Reading a nanobody interface one candidate at a time

The target is a polymerase nucleotidyl transferase domain-containing protein from Candidatus Peregrinibacteria, possibly one domain of it: MSGMTLTKRNGIKIAREFKLAVSGAGLPVIGVYLFGSLAKGKVHRWSDVDIAVVYRPFGADRLSESRIIRKRRNRFDVPMDIVCLRAEDMKNDWLGIAREVKQNGIAV

The starting binder is a 116-residue nanobody: EVQLVESGGGLVQAGGSLGLSCSASGLTFSDNSFGWYRQAPGKQREFVARILIFGVEVYADTVKGRFTISRDNAKNTVYLQMNSLKPEDTAVYYCSSQRGTGRPYWGQGTLVTVSS

Folding the sequences together gives this model.
């Protein structure tokens, strides 16, 4: 991906497509958010697309659920960082990533 | 065998327009994203435009508003419409394909020359 610079608008579109991918797989998604540098409009060369998936529990543990959700990125051709949060995690004030998503995330 | 064949290159005056095509075979077209890159003599290959698997278009700053990438899944073909061409757009243009984040395949290239 040499020389490709993603914009906030590109990030929003990619996050929407990821939401369709996880929802289309039948996963119990509550919401999908673009966050991080692209969401803040701080465009950098080689910025990852930071996506948070908020979901209801469906598997044995958070690790197994996260692997299933993250697998949906296999078809995407940009670097993506997928953060998987159970709905309860969004209520945890000690979880910094949940605060970041709430404060600066863009719901898609 | 994956093959990407570019066409449509040629000589055009500054301010003019030119359309490039990239015909793809040996791959599942709908499973791939495609891009255009260019290389001027003595310079590194640089990104021009990419169309992701779901239709998201990404452009280099130097071509935004002038170039448009598109794809036709029925024809297994990727296009680059180039408008308002400048002498600095002179380069060999390469089509690329990529499945996921894997290594891309490349075509042989097509020469675009923009005269001042």
């Amino acid at each position: 991906m040499s020389g490709m610079t993603l914009t906030k608008r590109n990030g929003i579109k990619i996050a929407r497509e990821f939401k369709l991918a996880v929802s289309g797989a039948g996963l119990p998604v509550i919401g999908v958010y673009l966050f991080g540098s692209l969401a803040k409009g701080k465009v950098h060369r080689w910025s990852d697309v930071d996506i948070a998936v908020v979901y209801r529990p469906f598997g044995a543990d958070r690790l197994s659920e996260s692997r299933i959700i993250r697998k949906r990125r296999n078809r995407f051709d940009v670097p993506m960082d997928i953060v998987c949060l159970r709905a309860e995690d969004m209520k945890n004030d000690w979880l910094g990533i949940a605060r970041e998503v709430k404060q600066n995330g863009i719901a898609v | 065998e994956v093959q990407l064949v570019e066409s449509g290159g040629g000589l055009v005056q500054a301010g003019g327009s030119l359309g490039l095509s990239c015909s793809a075979s040996g791959l599942t077209f709908s499973d791939n994203s495609f891009g255009w890159y260019r290389q001027a003599p003595g310079k590194q290959r640089e990104f021009v435009a990419r169309i992701l698997i779901f239709g998201v278009e990404v452009y280099a700053d130097t071509v935004k508003g002038r170039f448009t990438i598109s794809r036709d899944n029925a024809k297994n073909t990727v296009y680059l419409q180039m408008n308002s061409l400048k002498p600095e757009d002179t380069a060999v243009y390469y089509c690329s394909s990529q499945r996921g984040t894997g290594r891309p395949y490349w075509g042989q290239g097509t020469l675009v020359t923009v005269s001042s």

The site joins the target's N-terminal loop (G3, M4, L6), a helix (K13, I14, E17) and the loop from R75 to V78. The binder's CDR2 supplies most of the starting contacts, framework F47 lies against G3 and M4, and in CDR1, D31 forms a salt bridge with R75 while S33 hydrogen-bonds to D77.

Every structure and outcome here is computed, and no binding has been measured. Numbering is sequential along each chain, rather than by an antibody scheme. Substitutions are always in the binder, and each candidate is built on and compared with the best so far, the working design.

1. What does E57L do in CDR2? Prediction: the candidate is superior by the score and becomes the working design. E57 only grazes the target's N10, whereas L57 makes a backbone hydrogen bond to it. Since the leucine side chain cannot supply that bond, it may help by letting the loop settle differently.

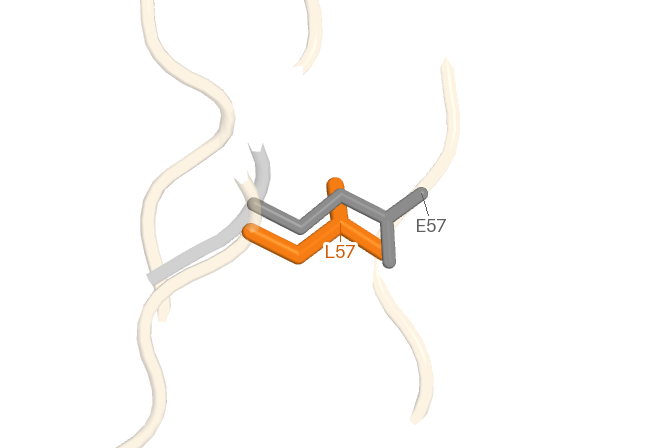
E57L, with no target residue near enough to draw; close-ups show old side chains in gray, new ones in orange and target residues in blue. Here and below, any dashes link polar atoms that lie close in one sampled model; the text goes by what most predictions agree on, which may be fewer bonds.

2. How do two aromatics fare, D31W in CDR1 and L52F in CDR2? Prediction: the pair is far inferior by the score. In the working design, D31 just brushes the target's R75, while L52 nestles against M4, D77 and V78. The candidate has no reliable pose. Crowding is plausible, but either substitution could be responsible.

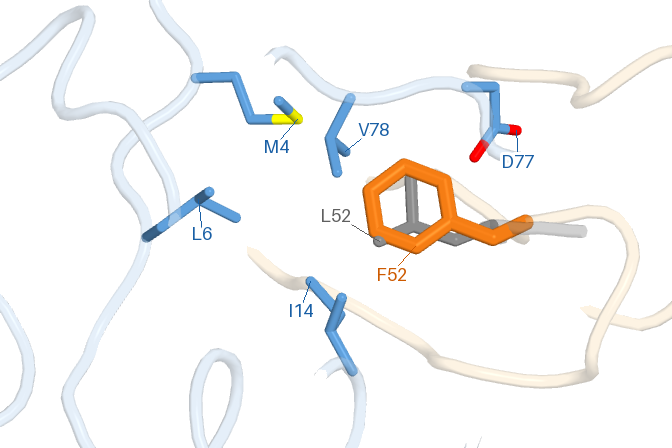
L52F beside the target's M4, L6, I14, D77 and V78.

3. What about leucines in CDR1 and CDR2, S30L with I53L? Prediction: by the score, this candidate is inferior. S30's faint contact with the target's R75 disappears. L53 preserves the backbone hydrogen bond to D77 but loses isoleucine's packing against it. The differently branched side chain may fit less closely, though neither substitution is tested alone.

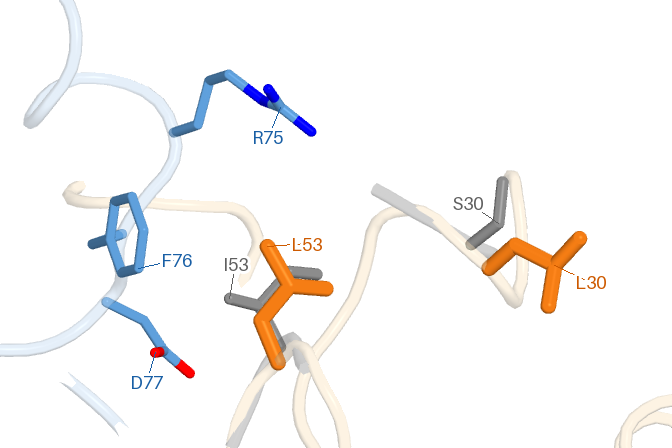
I53L and S30L with the target's R75, F76 and D77.

4. What follows from F54N in CDR2? Prediction: the result is far inferior by the score. F54 rests on the target's E17 and F76, and with asparagine no dependable pose emerges. A small polar amide probably cannot replace the broad nonpolar face that the ring offers F76.

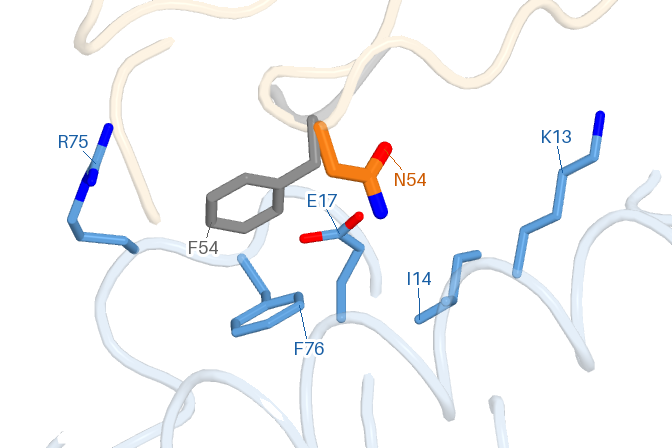
F54N overlaid on the earlier pose, near the target's K13, I14, E17, R75 and F76.

5. Where does R50Y in CDR2 lead when joined by S96Q in CDR3? Prediction: to a candidate far inferior by the score. R50 lies along the target's M1 and M4, while S96 has no lasting contact. The pose becomes uncertain. Losing the long, flexible arginine is the more obvious suspect, but glutamine could also disturb the binder.

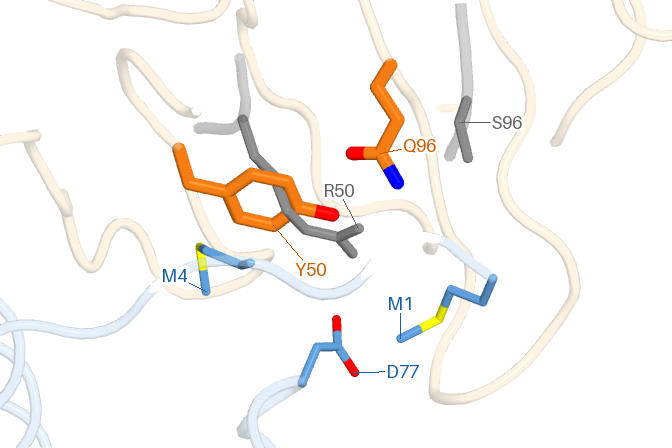
R50Y and S96Q with the target's M1, M4 and D77.

6. How does CDR3 respond to G100K? Prediction: this substitution is far inferior by the score. G100 skims the target's N74, F76 and D77, and the lysine version cannot be placed with confidence. Despite the nearby acid, a positive charge brings no benefit. The loop may need glycine's small size or backbone freedom.

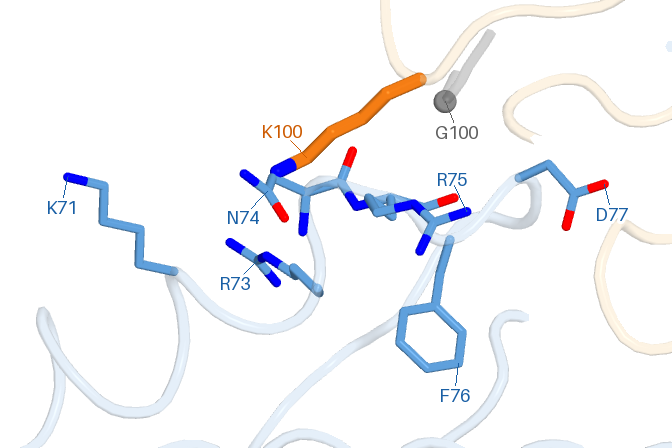
G100K overlaid on the earlier pose, near the target's N74, R75, F76 and D77.

7. What happens with F54L? Prediction: leucine is inferior by the score. It still packs against the target's E17 and F76, so the contact partners are unchanged. With the larger loss for asparagine, this suggests an order of preference: an aromatic ring, then a smaller nonpolar group, then a polar amide.

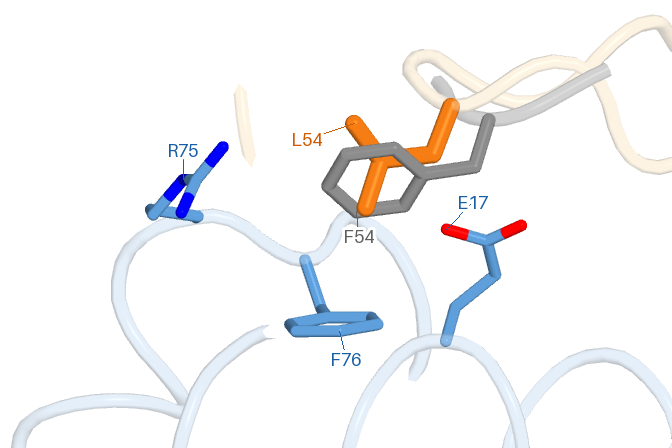
F54L beside the target's E17, R75 and F76.

8. What comes of pairing S33T with G100F? Prediction: the combination is far inferior by the score. S33 hydrogen-bonds to the target's D77, with G100 lightly touching the same loop, and the candidate lacks a trustworthy pose. Threonine retains a hydroxyl but adds bulk. The result fits a need for glycine at 100, without clearing S33T.

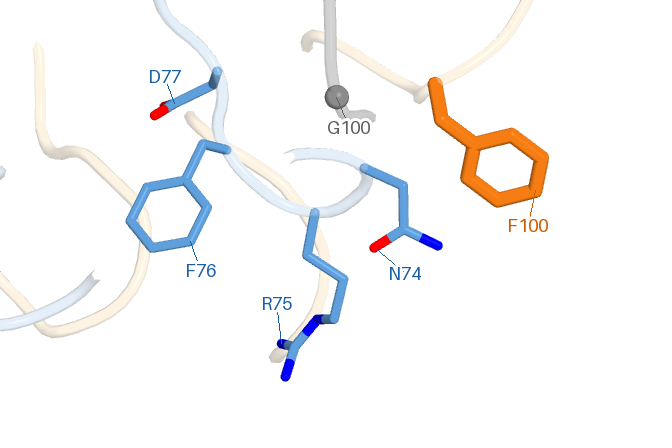
G100F overlaid on the earlier pose, near the target's N74, R75, F76 and D77.

9. How does L52A fare alongside T101M in CDR3? Prediction: by the score, it is far inferior. Both original residues touch the target's D77 and V78, and L52 also reaches M4. No convincing pose remains. Alanine could leave a gap, or methionine could intrude, and this pair cannot tell us which.

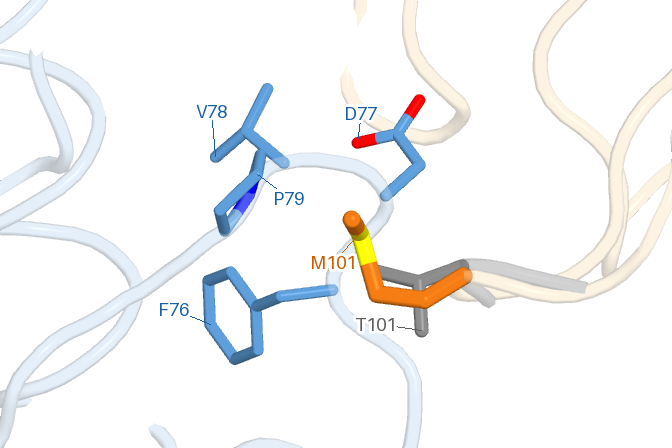
T101M overlaid on the earlier pose, near the target's F76, D77, V78 and P79.

10. What if CDR2 gains two hydroxyls through L52Y and V58T? Prediction: the candidate comes out far inferior by the score. L52 and V58 both lean on the target's M4, and their replacements yield no settled pose. Extra bulk or polarity beside that methionine may be costly, although the two effects cannot be separated.

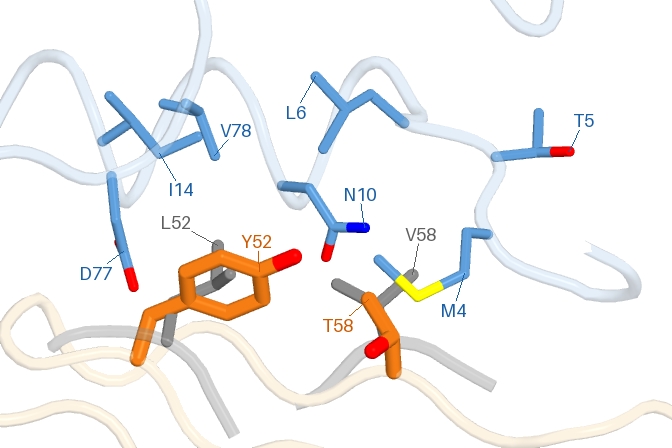
L52Y and V58T with the target's M4, L6, I14, D77 and V78.

11. What do V56I and T101M do together? Prediction: they are superior by the score, and both enter the working design. V56 only brushes the target's N10, K13 and I14, whereas I56 packs against K13 and I14. M101 keeps threonine's contacts with D77 and V78 and extends to P79. Framework Y37 gains contact with the target's S2, while L57 loses its bond to N10. Larger nonpolar side chains plausibly fill spare room, though the credit is shared. Methionine's acceptance here points toward L52A as the trouble in candidate 9.

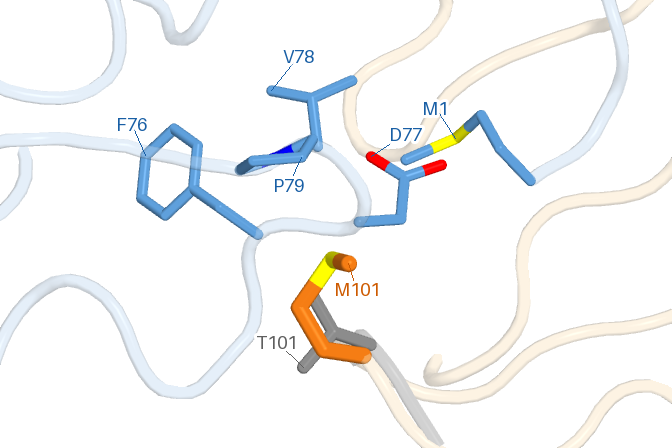
T101M with the target's M1, F76, D77, V78 and P79.

12. How does F34Y in CDR1 combine with L52D? Prediction: this pair is far inferior by the score. F34 has no consistent target contact, while L52 still sits against M4, D77 and V78. The candidate finds no reliable pose. Aspartate near the acidic D77 is one possible cause, and an internal disturbance from tyrosine is another.

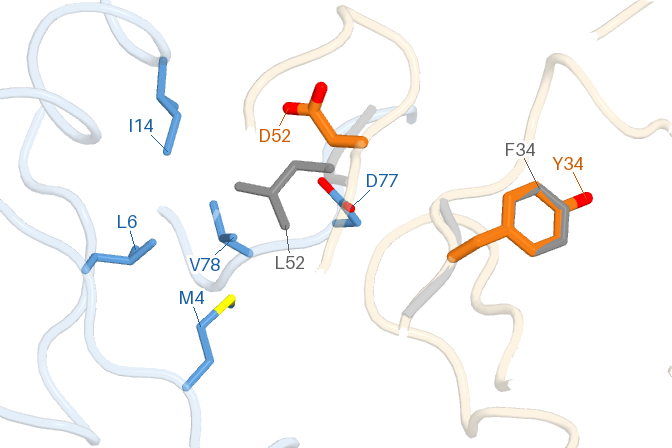
L52D and F34Y overlaid on the earlier pose, near the target's M4, I14, D77 and V78.

13. And L52D by itself? Prediction: it too is far inferior by the score. The pose is again uncertain, so F34Y is not needed to explain the previous loss. In this working design, exchanging leucine's packing for a negative charge near the target's D77 appears to be enough.

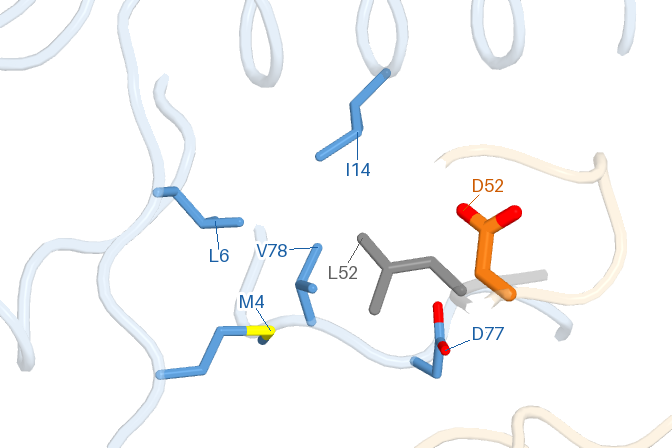
L52D overlaid on the earlier pose, near the target's M4, I14, D77 and V78.

14. What about swapping isomers, L52I with I56L? Prediction: the swap proves far inferior by the score. I52 keeps the target's M4, D77 and V78 as partners, and L56 adds N10 to K13 and I14, while Y37 loses S2. These contacts hardly explain so large a drop, though side-chain branching may matter.

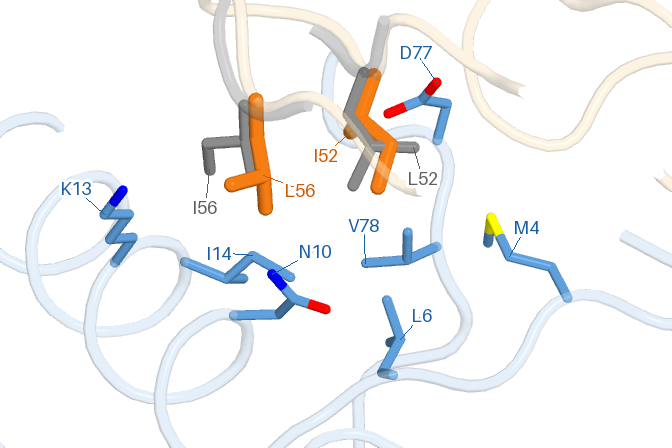
L52I and I56L with the target's M4, N10, K13, I14, D77 and V78.

15. How does S33Q work with L52A? Prediction: by the score, the candidate is far inferior. Both original residues contact the target's D77, S33 through a hydrogen bond, and no credible pose survives their replacement. Glutamine may be too long for serine's place, but L52A already features in another large loss, so the cause stays open.

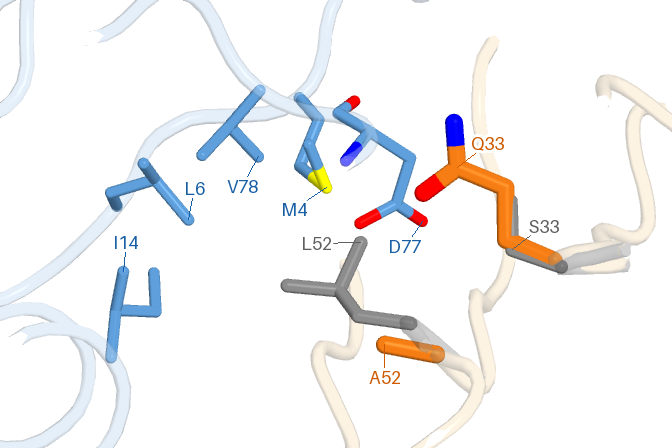
L52A and S33Q overlaid on the earlier pose, near the target's M4, D77 and V78.

16. What does Q98R bring to CDR3? Prediction: the candidate is about level by the score, and the working design is unchanged. Q98 scarcely reaches the target's D77, whereas R98 hydrogen-bonds to its backbone and packs against M1. The added contacts bring no clear advantage, perhaps because immobilizing a flexible arginine has a cost.

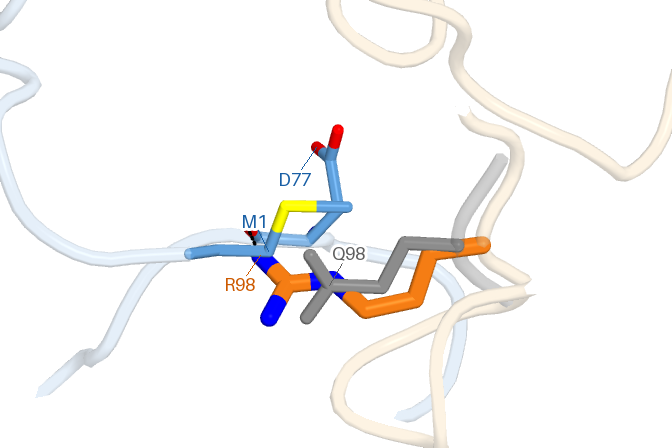
Q98R with the target's M1 and D77.

17. What happens when L52D and Q98R arrive together? Prediction: the pair is superior by the score and is carried into the working design. D52 gives up leucine's packing and sits near the target's like-charged D77, while R98 again engages M1 and the D77 backbone. I53 trades its bond and packing with D77 for contact with R75, and L57 recovers its backbone bond to N10.

Neither substitution helps alone, so their effects depend on each other. Arginine's positive charge may offset the neighboring acids and permit a slightly different fit. The binder's R50, which now forms a salt bridge with D77, could contribute too.

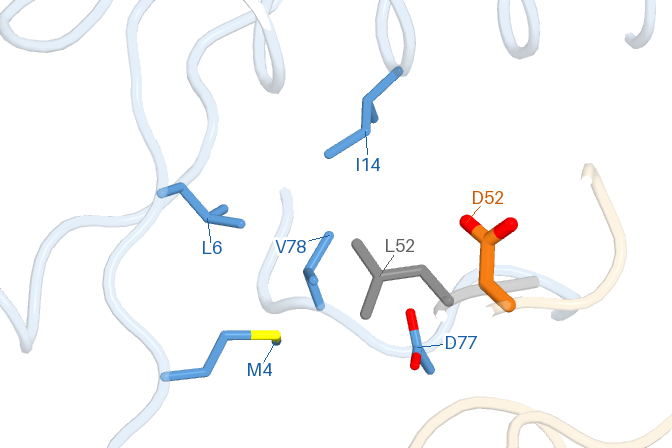
L52D with the target's M4, L6, I14, D77 and V78.

18. Where do S30N and R98S take the design? Prediction: they leave it far inferior by the score. S30 only grazes the target's R75, whereas R98 contacts M1 and the D77 backbone. The pose becomes unreliable. This agrees with D52 needing R98, although S30N may share responsibility.

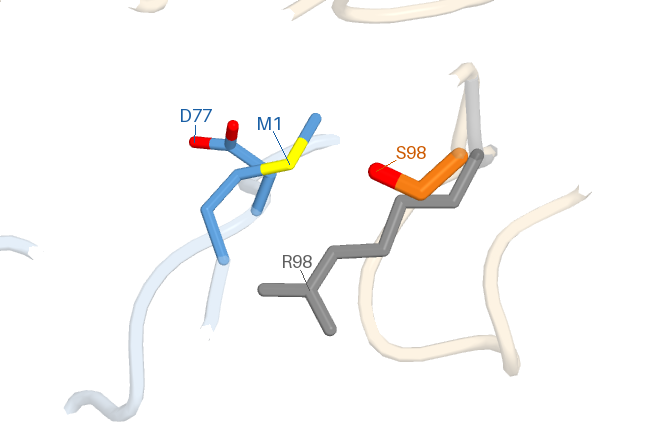
R98S overlaid on the earlier pose, near the target's M1 and D77.

19. What is the effect of R50H? Prediction: histidine is far inferior by the score. R50 packs on the target's M4 and pairs with D77, and without it no firm pose is found. Histidine is shorter and mostly uncharged. As with tyrosine earlier, a ring probably cannot reproduce arginine's reach and charge.

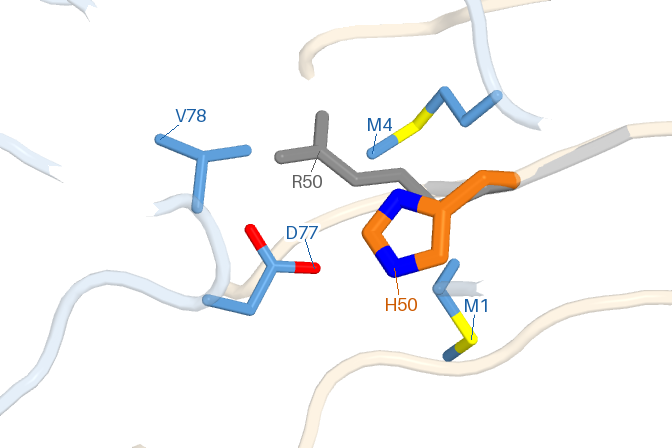
R50H overlaid on the earlier pose, near the target's M1, M4, D77 and V78.

The best design overall is candidate 17, carrying L52D, V56I, E57L, Q98R and T101M. It is far superior to the start by the score, and its interface is predicted with confidence.

Its sequence is: EVQLVESGGGLVQAGGSLGLSCSASGLTFSDNSFGWYRQAPGKQREFVARIDIFGILVYADTVKGRFTISRDNAKNTVYLQMNSLKPEDTAVYYCSSRRGMGRPYWGQGTLVTVSS

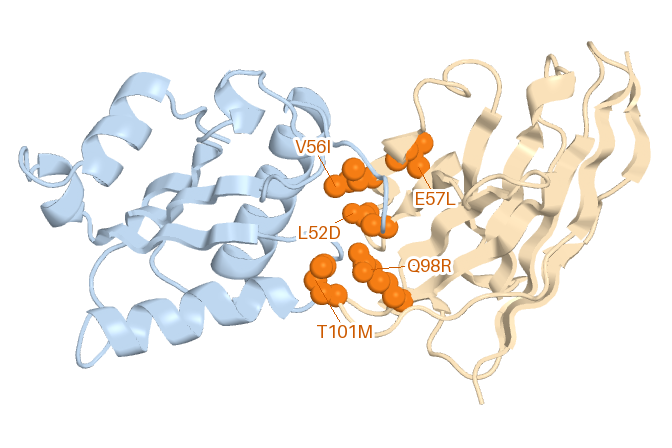
The whole final complex, with the target pale blue, the binder pale orange and side chains that differ from the start as orange spheres.

Against this target, the predictions favor a polar cluster around its D77, bordered by nonpolar packing. In the binder, that cluster has a small hydrogen-bonding S33, R50 for the salt bridge and R98 for the backbone bond, with D31 pairing with the target's R75 nearby. Position 52 is favored as aspartate when R98 accompanies it, and otherwise as leucine.

For packing, the predictions favor aromatic F54 against the target's E17 and F76, I56 against K13 and I14, and M101 along D77 to P79, the last two supported only as a pair. The binder's Y37, F47 and V58 cover the target's N-terminus, I53 meets R75, and L57 offers its backbone to N10.

The models argue against shrinking F54, replacing R50 with a ring, adding a large side chain at G100, or introducing D52 without its arginine partner. They also favor judging substitutions in combination, since extra contacts alone do not ensure better predicted binding.